# Side-chain swaps in a minibinder against bacterial adenylate kinase

The surface this binder covered on bacterial adenylate kinase had two main parts: a patch of hydrophobic side chains and exposed backbone, and a charged helix with an adjoining loop. The binder was a 69-residue miniprotein with three helices and an acidic tail.

Target sequence: MNLIFLGPPGAGKGTQANLLVGTYGIPQISTGDILRSAVANQTSLGITAKSYMDAGSLVPDEVVVGIVNERLAADDCAAGFILDGFPRTVAQADALGGMLQGAGRSIAHVISFEVDYAVLVDRLTGRRMCRACGRGFHVLYDRPSVEGRCDSCGGELYQRDDDKVETIRRRLDVYDEQTVPLKLYYERASLLRKVDALGSIESVSQSIQNIVASR

Starting binder: QEEEEEREMRAFLMRRLRRILRRLRRRGEPNVARFRRKAEQMPARQLAMFVLLLMDFYGFDDDDISDDQ

This is the structural model for those sequences.
């Protein structure tokens, strides 16, 4: 059961990955955790990746793919895995596919967490935070009793800079530039499975389990 | 217009980078000045990948760098 999760920040990928880990006993594989572990263990590729990082350079795709390959060869990945945060480019996706095929393995599903951006923008732009106590509100879905004031402490409510519509659109633009080519690559391979990420945790989990069970 | 979009995207990414670098400086990371110098030379596409790489390598998520408070 070899899975890839794709989706924007805040789409619930982590929550759903944890549920699958609990149900199927397969590990969630984070690119960040793999990179940090390779460096900490001083593997040959970890040392190489660290040298690029220290120079302020991007790590070459072959180094990242090699580190991922070493992690996926571990015994806990024999029954399957969930990749989150890798691949990030079509070149990495192609290299991953070749690596797995060489080991007699393949990706079964690429699960794309689909979010209506208009809804996501509304959810994020409506957030308000209390400057004094940090309690969160939403102008539509969790309104304060007095506009602009925290129900708990009376403090001023404000919108974080990154919750402003212009900033949210930039965050989504960055995500799309990186992810759209990947989605097309996996759609062309008939591996892309779309789930509506705006449902309840249980509804989204059921959609994912239906995909995994269908083979 | 395309240059305007590039400039705006870089400004956004540089703001997020500065938040990451402030946190790294507090952790004692010796390469903060180098990271800043290299990032200043990057076009937006490279800078986006570099921000992600730093987040992965040092264990930050989007919420960690969404607000400087």
């Amino acid at each position: 059961m070899n899975l890839i999760f794709l989706g924007p920040p805040g789409a619930g990928k982590g929550t759903q990955a944890n549920l699958l880990v609990g149900t199927y006993g397969i590990p969630q594989i984070s690119t960040g955790d793999i990179l940090r572990s390779a460096v900490a263990n001083q593997t040959s590729l970890g040392i190489t990746a660290k040298s690029y990082m220290d120079a302020g350079s991007l790590v070459p795709d072959e180094v990242v793919v090699g580190i991922v390959n070493e992690r996926l060869a571990a015994d806990d990945c024999a029954a399957g895995f969930i990749l989150d945060g890798f691949p990030r480019t079509v070149a990495q996706a192609d290299a991953l596919g070749g690596m797995l095929q060489g080991a007699g393995r393949s990706i079964a599903h690429v699960i794309s967490f689909e979010v209506d951006y208009a809804v996501l923008v509304d959810r994020l732009t409506g957030r308000r935070m209390c400057r004094a106590c940090g309690r969160g509100f939403h102008v539509l879905y969790d309104r304060p009793s007095v506009e602009g004031r925290c129900d708990s402490c009376g403090g001023e409510l404000y919108q974080r800079d990154d919750d402003k519509v212009e900033t949210i659109r930039r965050r989504l633009d960055v995500y799309d530039e990186q992810t759209v080519p990947l989605k097309l690559y996996y759609e062309r391979a008939s591996l892309l499975r779309k789930v509506d990420a705006l449902g309840s945790i249980e509804s989204v989990s059921q959609s994912i389990q239906n995909i995994v069970a269908s083979r | 217009q395309e240059e305007e979009e590039e400039r705006e995207m870089r400004a956004f990414l540089m703001r997020r980078l500065r938040r990451i670098l402030r946190r790294l400086r507090r952790r004692g990371e010796p390469n903060v000045a180098r990271f800043r110098r290299k990032a200043e030379q990057m076009p937006a596409r490279q800078l986006a990948m570099f921000v992600l790489l730093l987040m992965d390598f040092y264990g930050f998520d989007d919420d960690d760098i969404s607000d400087d408070q």

All structures and outcomes here were computed, and none was measured. Each mutant was made from the best design so far, the working design, and compared with it.

## The tail, helix 1 and the loop before helix 3

The first mutant, S66Y, scored far below the starting design. The binder's small tail serine had rested against the target's R160 and D162. With tyrosine there, the complex could not be modelled reliably, perhaps because the ring needed more room than this loop offered.

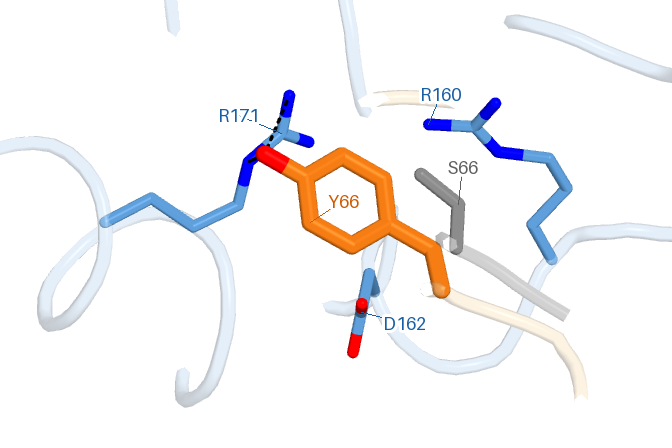
S66Y beside target R160, D162 and R171, with the old side chain in gray, the new one in orange and target residues in blue. Dashes in these pictures mark polar contacts in a single prediction; the text goes by what most predictions agree on, which may be fewer bonds.

F12L reduced predicted binding. The phenylalanine on helix 1 had lain across target T167, R170, R171 and V174, where the carbon stems of arginines can support a flat ring. Leucine kept the arginines but lost T167 and V174. A new salt bridge from binder D63 to target R127 did not make up the difference.

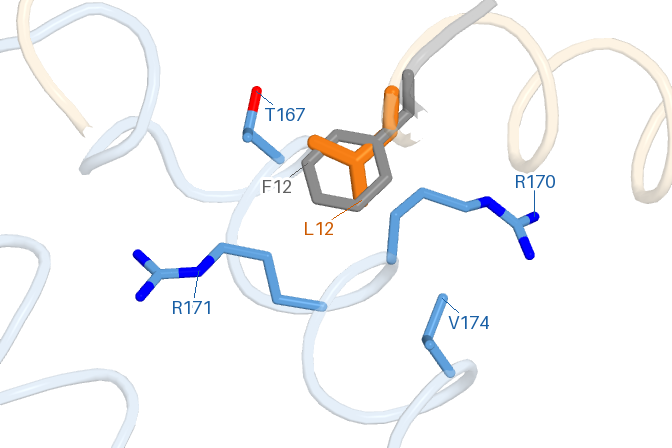
F12L with target T167, R170, R171 and V174.

The predicted effect of M42T was strongly negative. This loop methionine had only grazed target G56, and threonine made no consistent contact. Elsewhere, binder A48, Y58 and D63 gained contacts, while E8, F35 and K38 lost packing against target R170, D54 and G56, respectively. Such scattered changes suggested that methionine helped hold the binder's own helices in position.

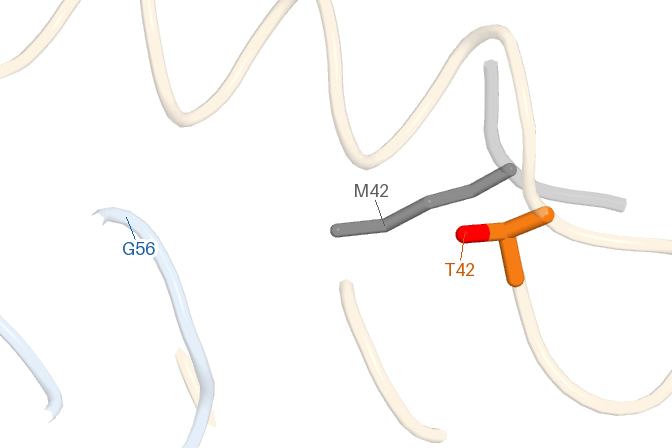
M42T near target G56.

## Helix 2 and the target's D54–S57 stretch

K38E was predicted to impair binding severely. Lysine had lain against target G56, and the glutamate mutant had no dependable binding mode. A negative charge probably sat poorly among the backbone carbonyl oxygens of this stretch.

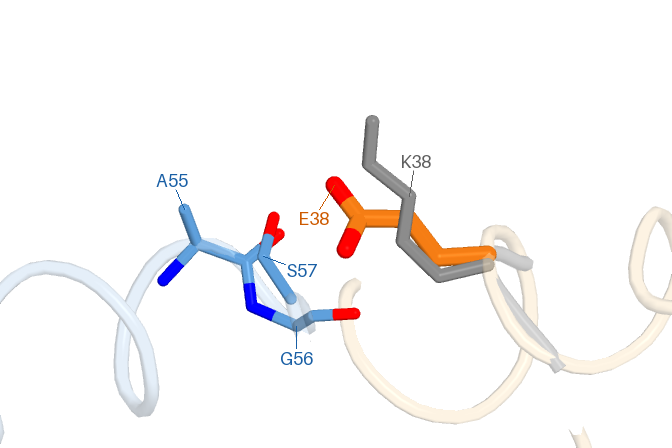
K38E, overlaid on the earlier design's pose, with target A55, G56 and S57.

R34H also scored far below the working design. Arginine had hydrogen-bonded to the backbone of target D54 and leaned on A55. Histidine is shorter and mostly uncharged, so it may have been unable to do either, though the model was too uncertain to show this.

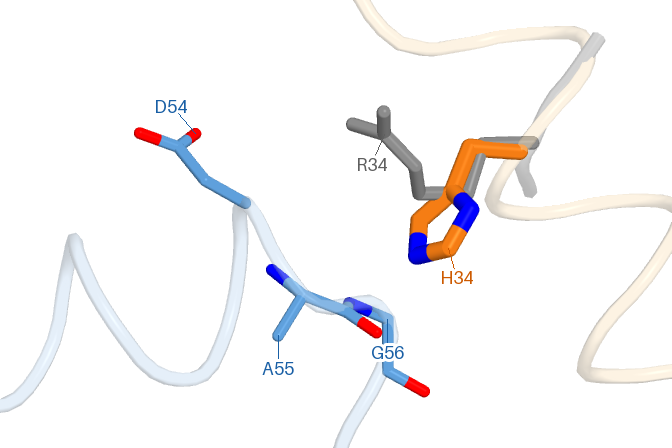
R34H with target D54, A55 and G56.

With K38Y, predicted binding dropped sharply, and the binder's placement became uncertain. Tyrosine offered more surface to target G56 than lysine had, but a stiff, neutral ring was apparently a poor substitute for a flexible, positive chain.

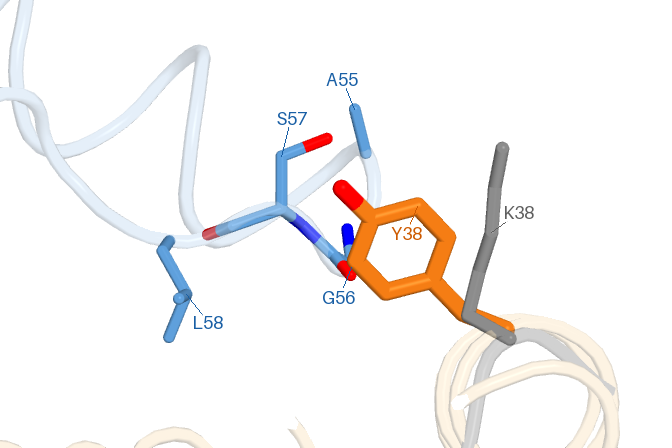
K38Y, superimposed on the earlier design's pose, with target A55, G56, S57 and L58.

## Helix 1 against the charged helix

F12V was predicted to diminish binding greatly, and no trustworthy complex emerged. Valine was probably too short to cover the span from target T167 to V174. Its branch close to the backbone also makes it a less comfortable helix residue.

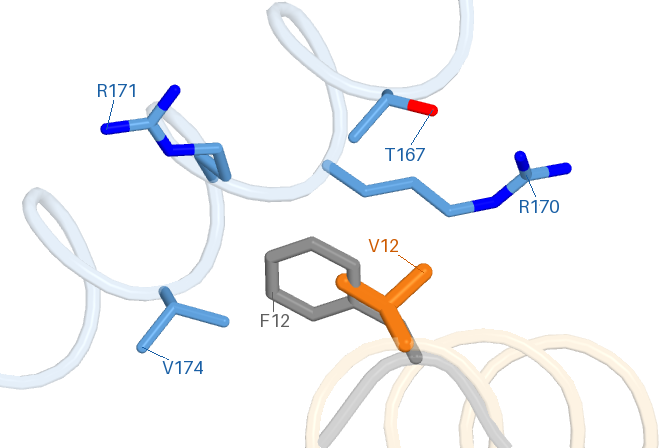
F12V facing target T167, R170, R171 and V174.

F12I likewise had a large negative predicted effect, with no settled position on the target. Isoleucine is the same size as leucine but branches like valine. All three aliphatic replacements had fallen short of phenylalanine, the two β-branched ones furthest, suggesting that both the ring's reach and helix compatibility mattered.

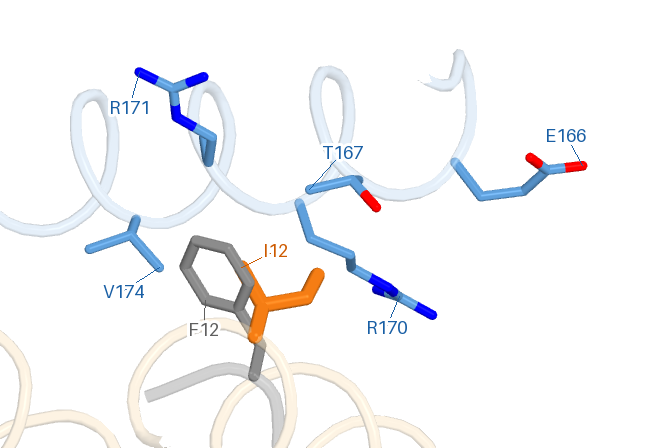
F12I facing target E166, T167, R170, R171 and V174.

## Helix 3 and the flanking salt bridges

F57Y scored below the working design. The phenylalanine on helix 3 had nestled among target V39, K50 and M53. Tyrosine kept V39 and M53, traded K50 for L35 and R36, and hydrogen-bonded to R36 through its own backbone. Tail contacts shifted too: binder D67 lost its hydrogen bond to target Y158 and approached the like-charged D161. Those shifts, or a hydroxyl in largely hydrophobic surroundings, could have been the cost.

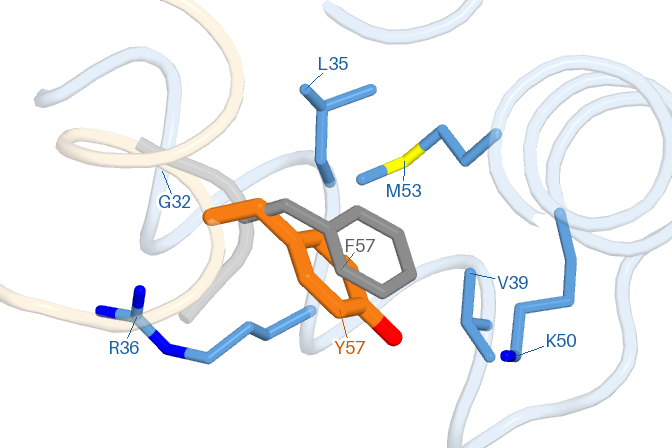
F57Y among target G32, L35, R36, V39, K50 and M53.

Predicted binding was greatly reduced by D62K. The binder's aspartate had formed a salt bridge with target R171, and the mutant could not be placed with any certainty. Reversing the charge likely turned an attraction into a repulsion.

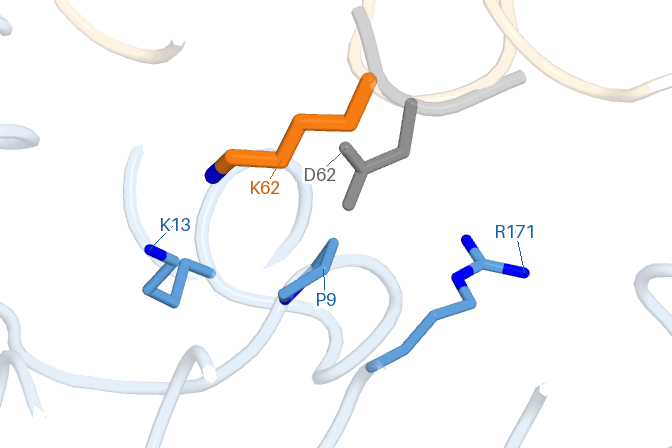
D62K with target P9, K13 and R171.

The paired swaps R16K and M55F scored far below the working design and left the complex poorly defined. Binder R16 had made a salt bridge to target D162, despite lying near the positive R171, while binder M55 only brushed target R36. Lysine might have lacked arginine's reach, or the new ring might have crowded helix 3. The two effects could not be separated.

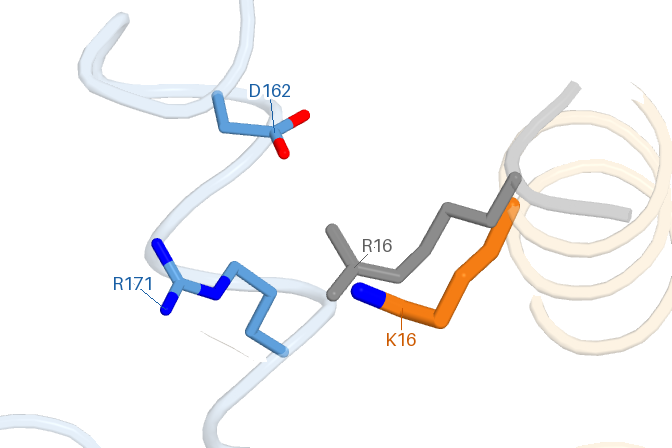
R16K with target D162 and R171.

## Helices 2 and 3 around target M53–L58

Together, R34S and K38M were predicted to impair binding heavily, with no reliable arrangement of the two proteins. Serine was probably too short for arginine's hydrogen bond to the target's D54 backbone. Methionine could mimic lysine's stem against target G56, but lacked its charge and hydrogen-bond donor. Either loss could have contributed.

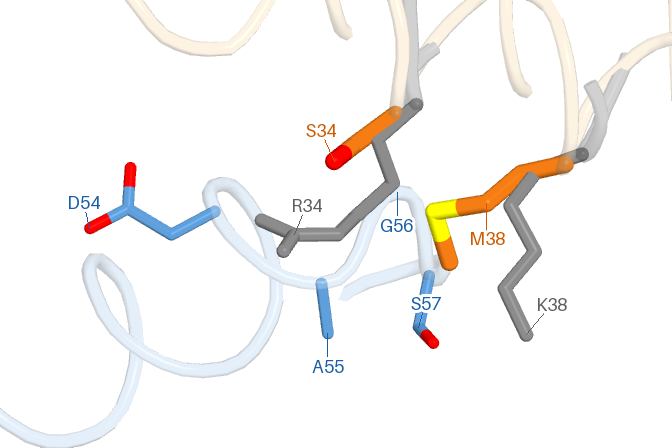
R34S and K38M, laid over the earlier design's pose, with target D54, A55, G56 and S57.

N31Q had a strongly negative predicted effect. Asparagine had sat against target D54 and hydrogen-bonded to it. Glutamine carries the same amide one carbon farther out, yet gave no credible binding mode, hinting that this contact depended on exact length.

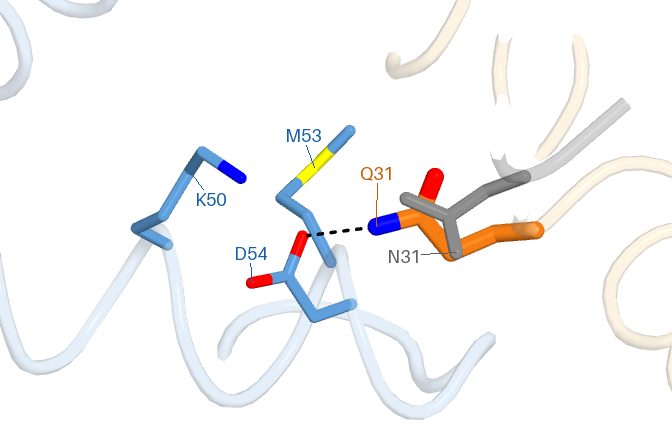
N31Q near target K50, M53 and D54.

Predicted binding fell steeply when F50M was combined with L54I. Binder F50 had covered target G56 and L58, whereas binder L54 had hardly met target M53. The mutant's model was inconclusive. Losing a flat ring over the glycine was one plausible cause, and adding a β-branched residue to helix 3 was another.

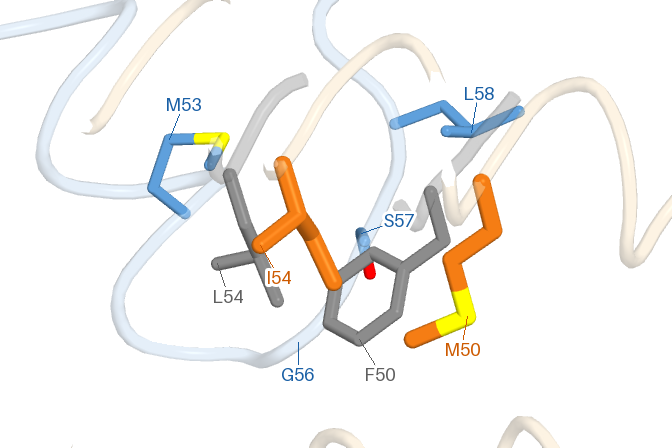
F50M and L54I with target M53, G56, S57 and L58.

## Backbone contacts on both sides of the site

The combination of K38R and S66A was predicted to improve binding. Arginine kept lysine's contact with target G56 and added hydrogen bonds to the A55 backbone and to S57, as suits a positive group with several donors. Alanine stayed against target R160 and D162, and its backbone now hydrogen-bonded to that of D162. Neither swap was tested alone, so the credit could not be divided. Both were carried into the new working design.

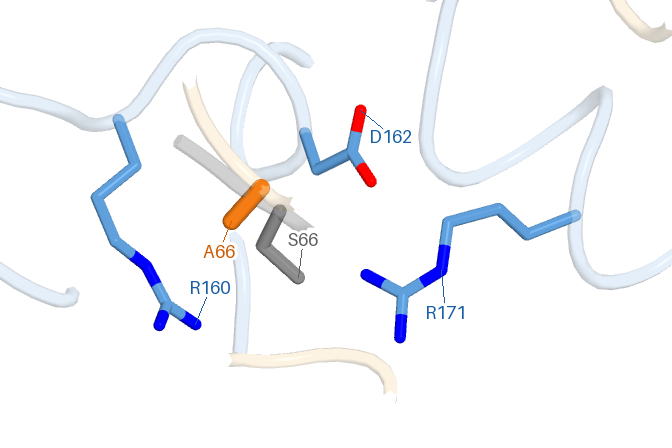
S66A with target R160, D162 and R171.

Q46E scored below this updated design. The glutamine on helix 3 had made only marginal contact with target L58, and glutamate settled more fully against it. The contacts did not explain the decline, although a charge beside a hydrophobic side chain may have been costly.

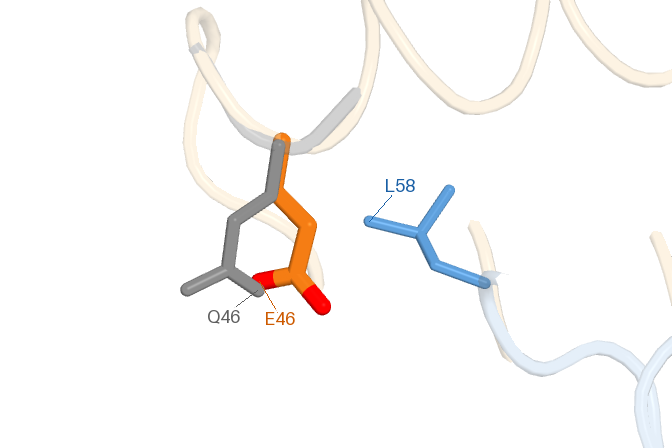
Q46E beside target L58.

F35Y reduced predicted binding. In the working design, this helix 2 phenylalanine touched only target G56. Tyrosine kept that contact, reached target M53 and hydrogen-bonded to its backbone. Elsewhere, binder E5 and M9 engaged target R170, E5 neared the like-charged D173, and binder E29 moved away from target D54. These mostly favorable-looking changes left the result unexplained.

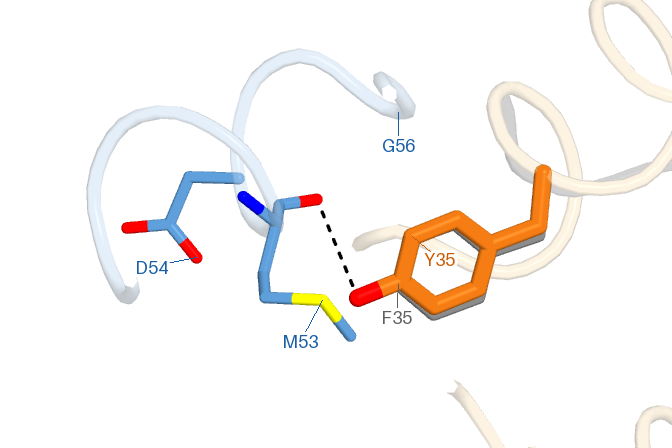
F35Y with target M53, D54 and G56.

F35W was predicted to boost binding, and it was kept. Tryptophan gave up the G56 contact, lay against target M53 and hydrogen-bonded to the backbone at M53 and D54. Binder M9 and D67 lost packing against target D173 and Y158, respectively. Since tyrosine had also supplied a hydrogen bond, the advantage probably lay in the indole's larger face and the placement of its NH.

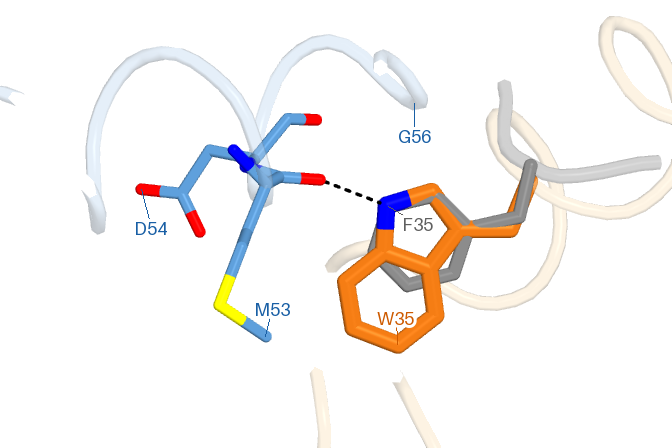
F35W with target M53, D54 and G56.

## The whole interface

The best design carried F35W, K38R and S66A. It scored far above the start, and its interface was predicted with confidence.

Final binder: QEEEEEREMRAFLMRRLRRILRRLRRRGEPNVARWRRRAEQMPARQLAMFVLLLMDFYGFDDDDIADDQ

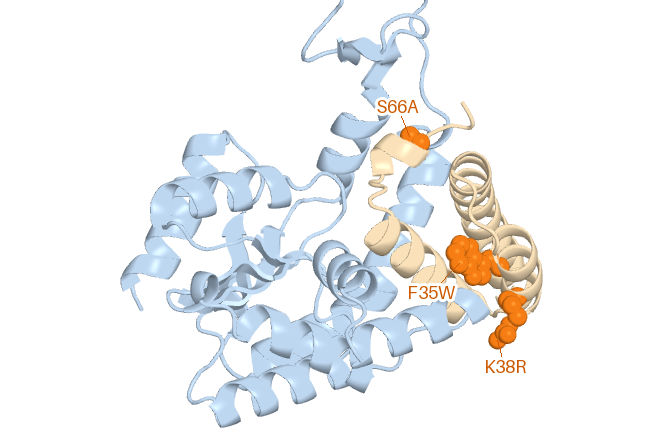
The final complex, with the target in pale blue, the binder in pale orange and the side chains that differ from the start as orange spheres.

Along the target's M53–S57 stretch, the predictions favored hydrogen-bond donors of the right length and shape: binder N31 for the D54 side chain, and R34, W35 and R38 for the exposed backbone. Beside these, helix 3 supplied hydrophobic cover, with F50 over target G56 and L58, L53 against M53 and V59, and F57 among L35, V39 and M53.

On the target's charged side, the models favored phenylalanine at binder position 12, lying across R170 and R171, with complementary charges around it. Binder E5 and E8 paired with target R170, R16 and R19 with D162, D62 with R171, and D63 with R127 and R160. Binder D56 added a salt bridge to target R88, though of all these bridges only that of D62 was probed by a single swap. A small residue at binder position 66 let the tail lie close to target D162.

The predictions argued against aliphatic replacements at binder position 12, charge reversal at 38 or 62, a shorter side chain at 34, a longer amide at 31, glutamate at 46, and tyrosine at 35, 38, 57 or 66. They also favored keeping M42, a reminder that a residue with almost no target contact could still matter.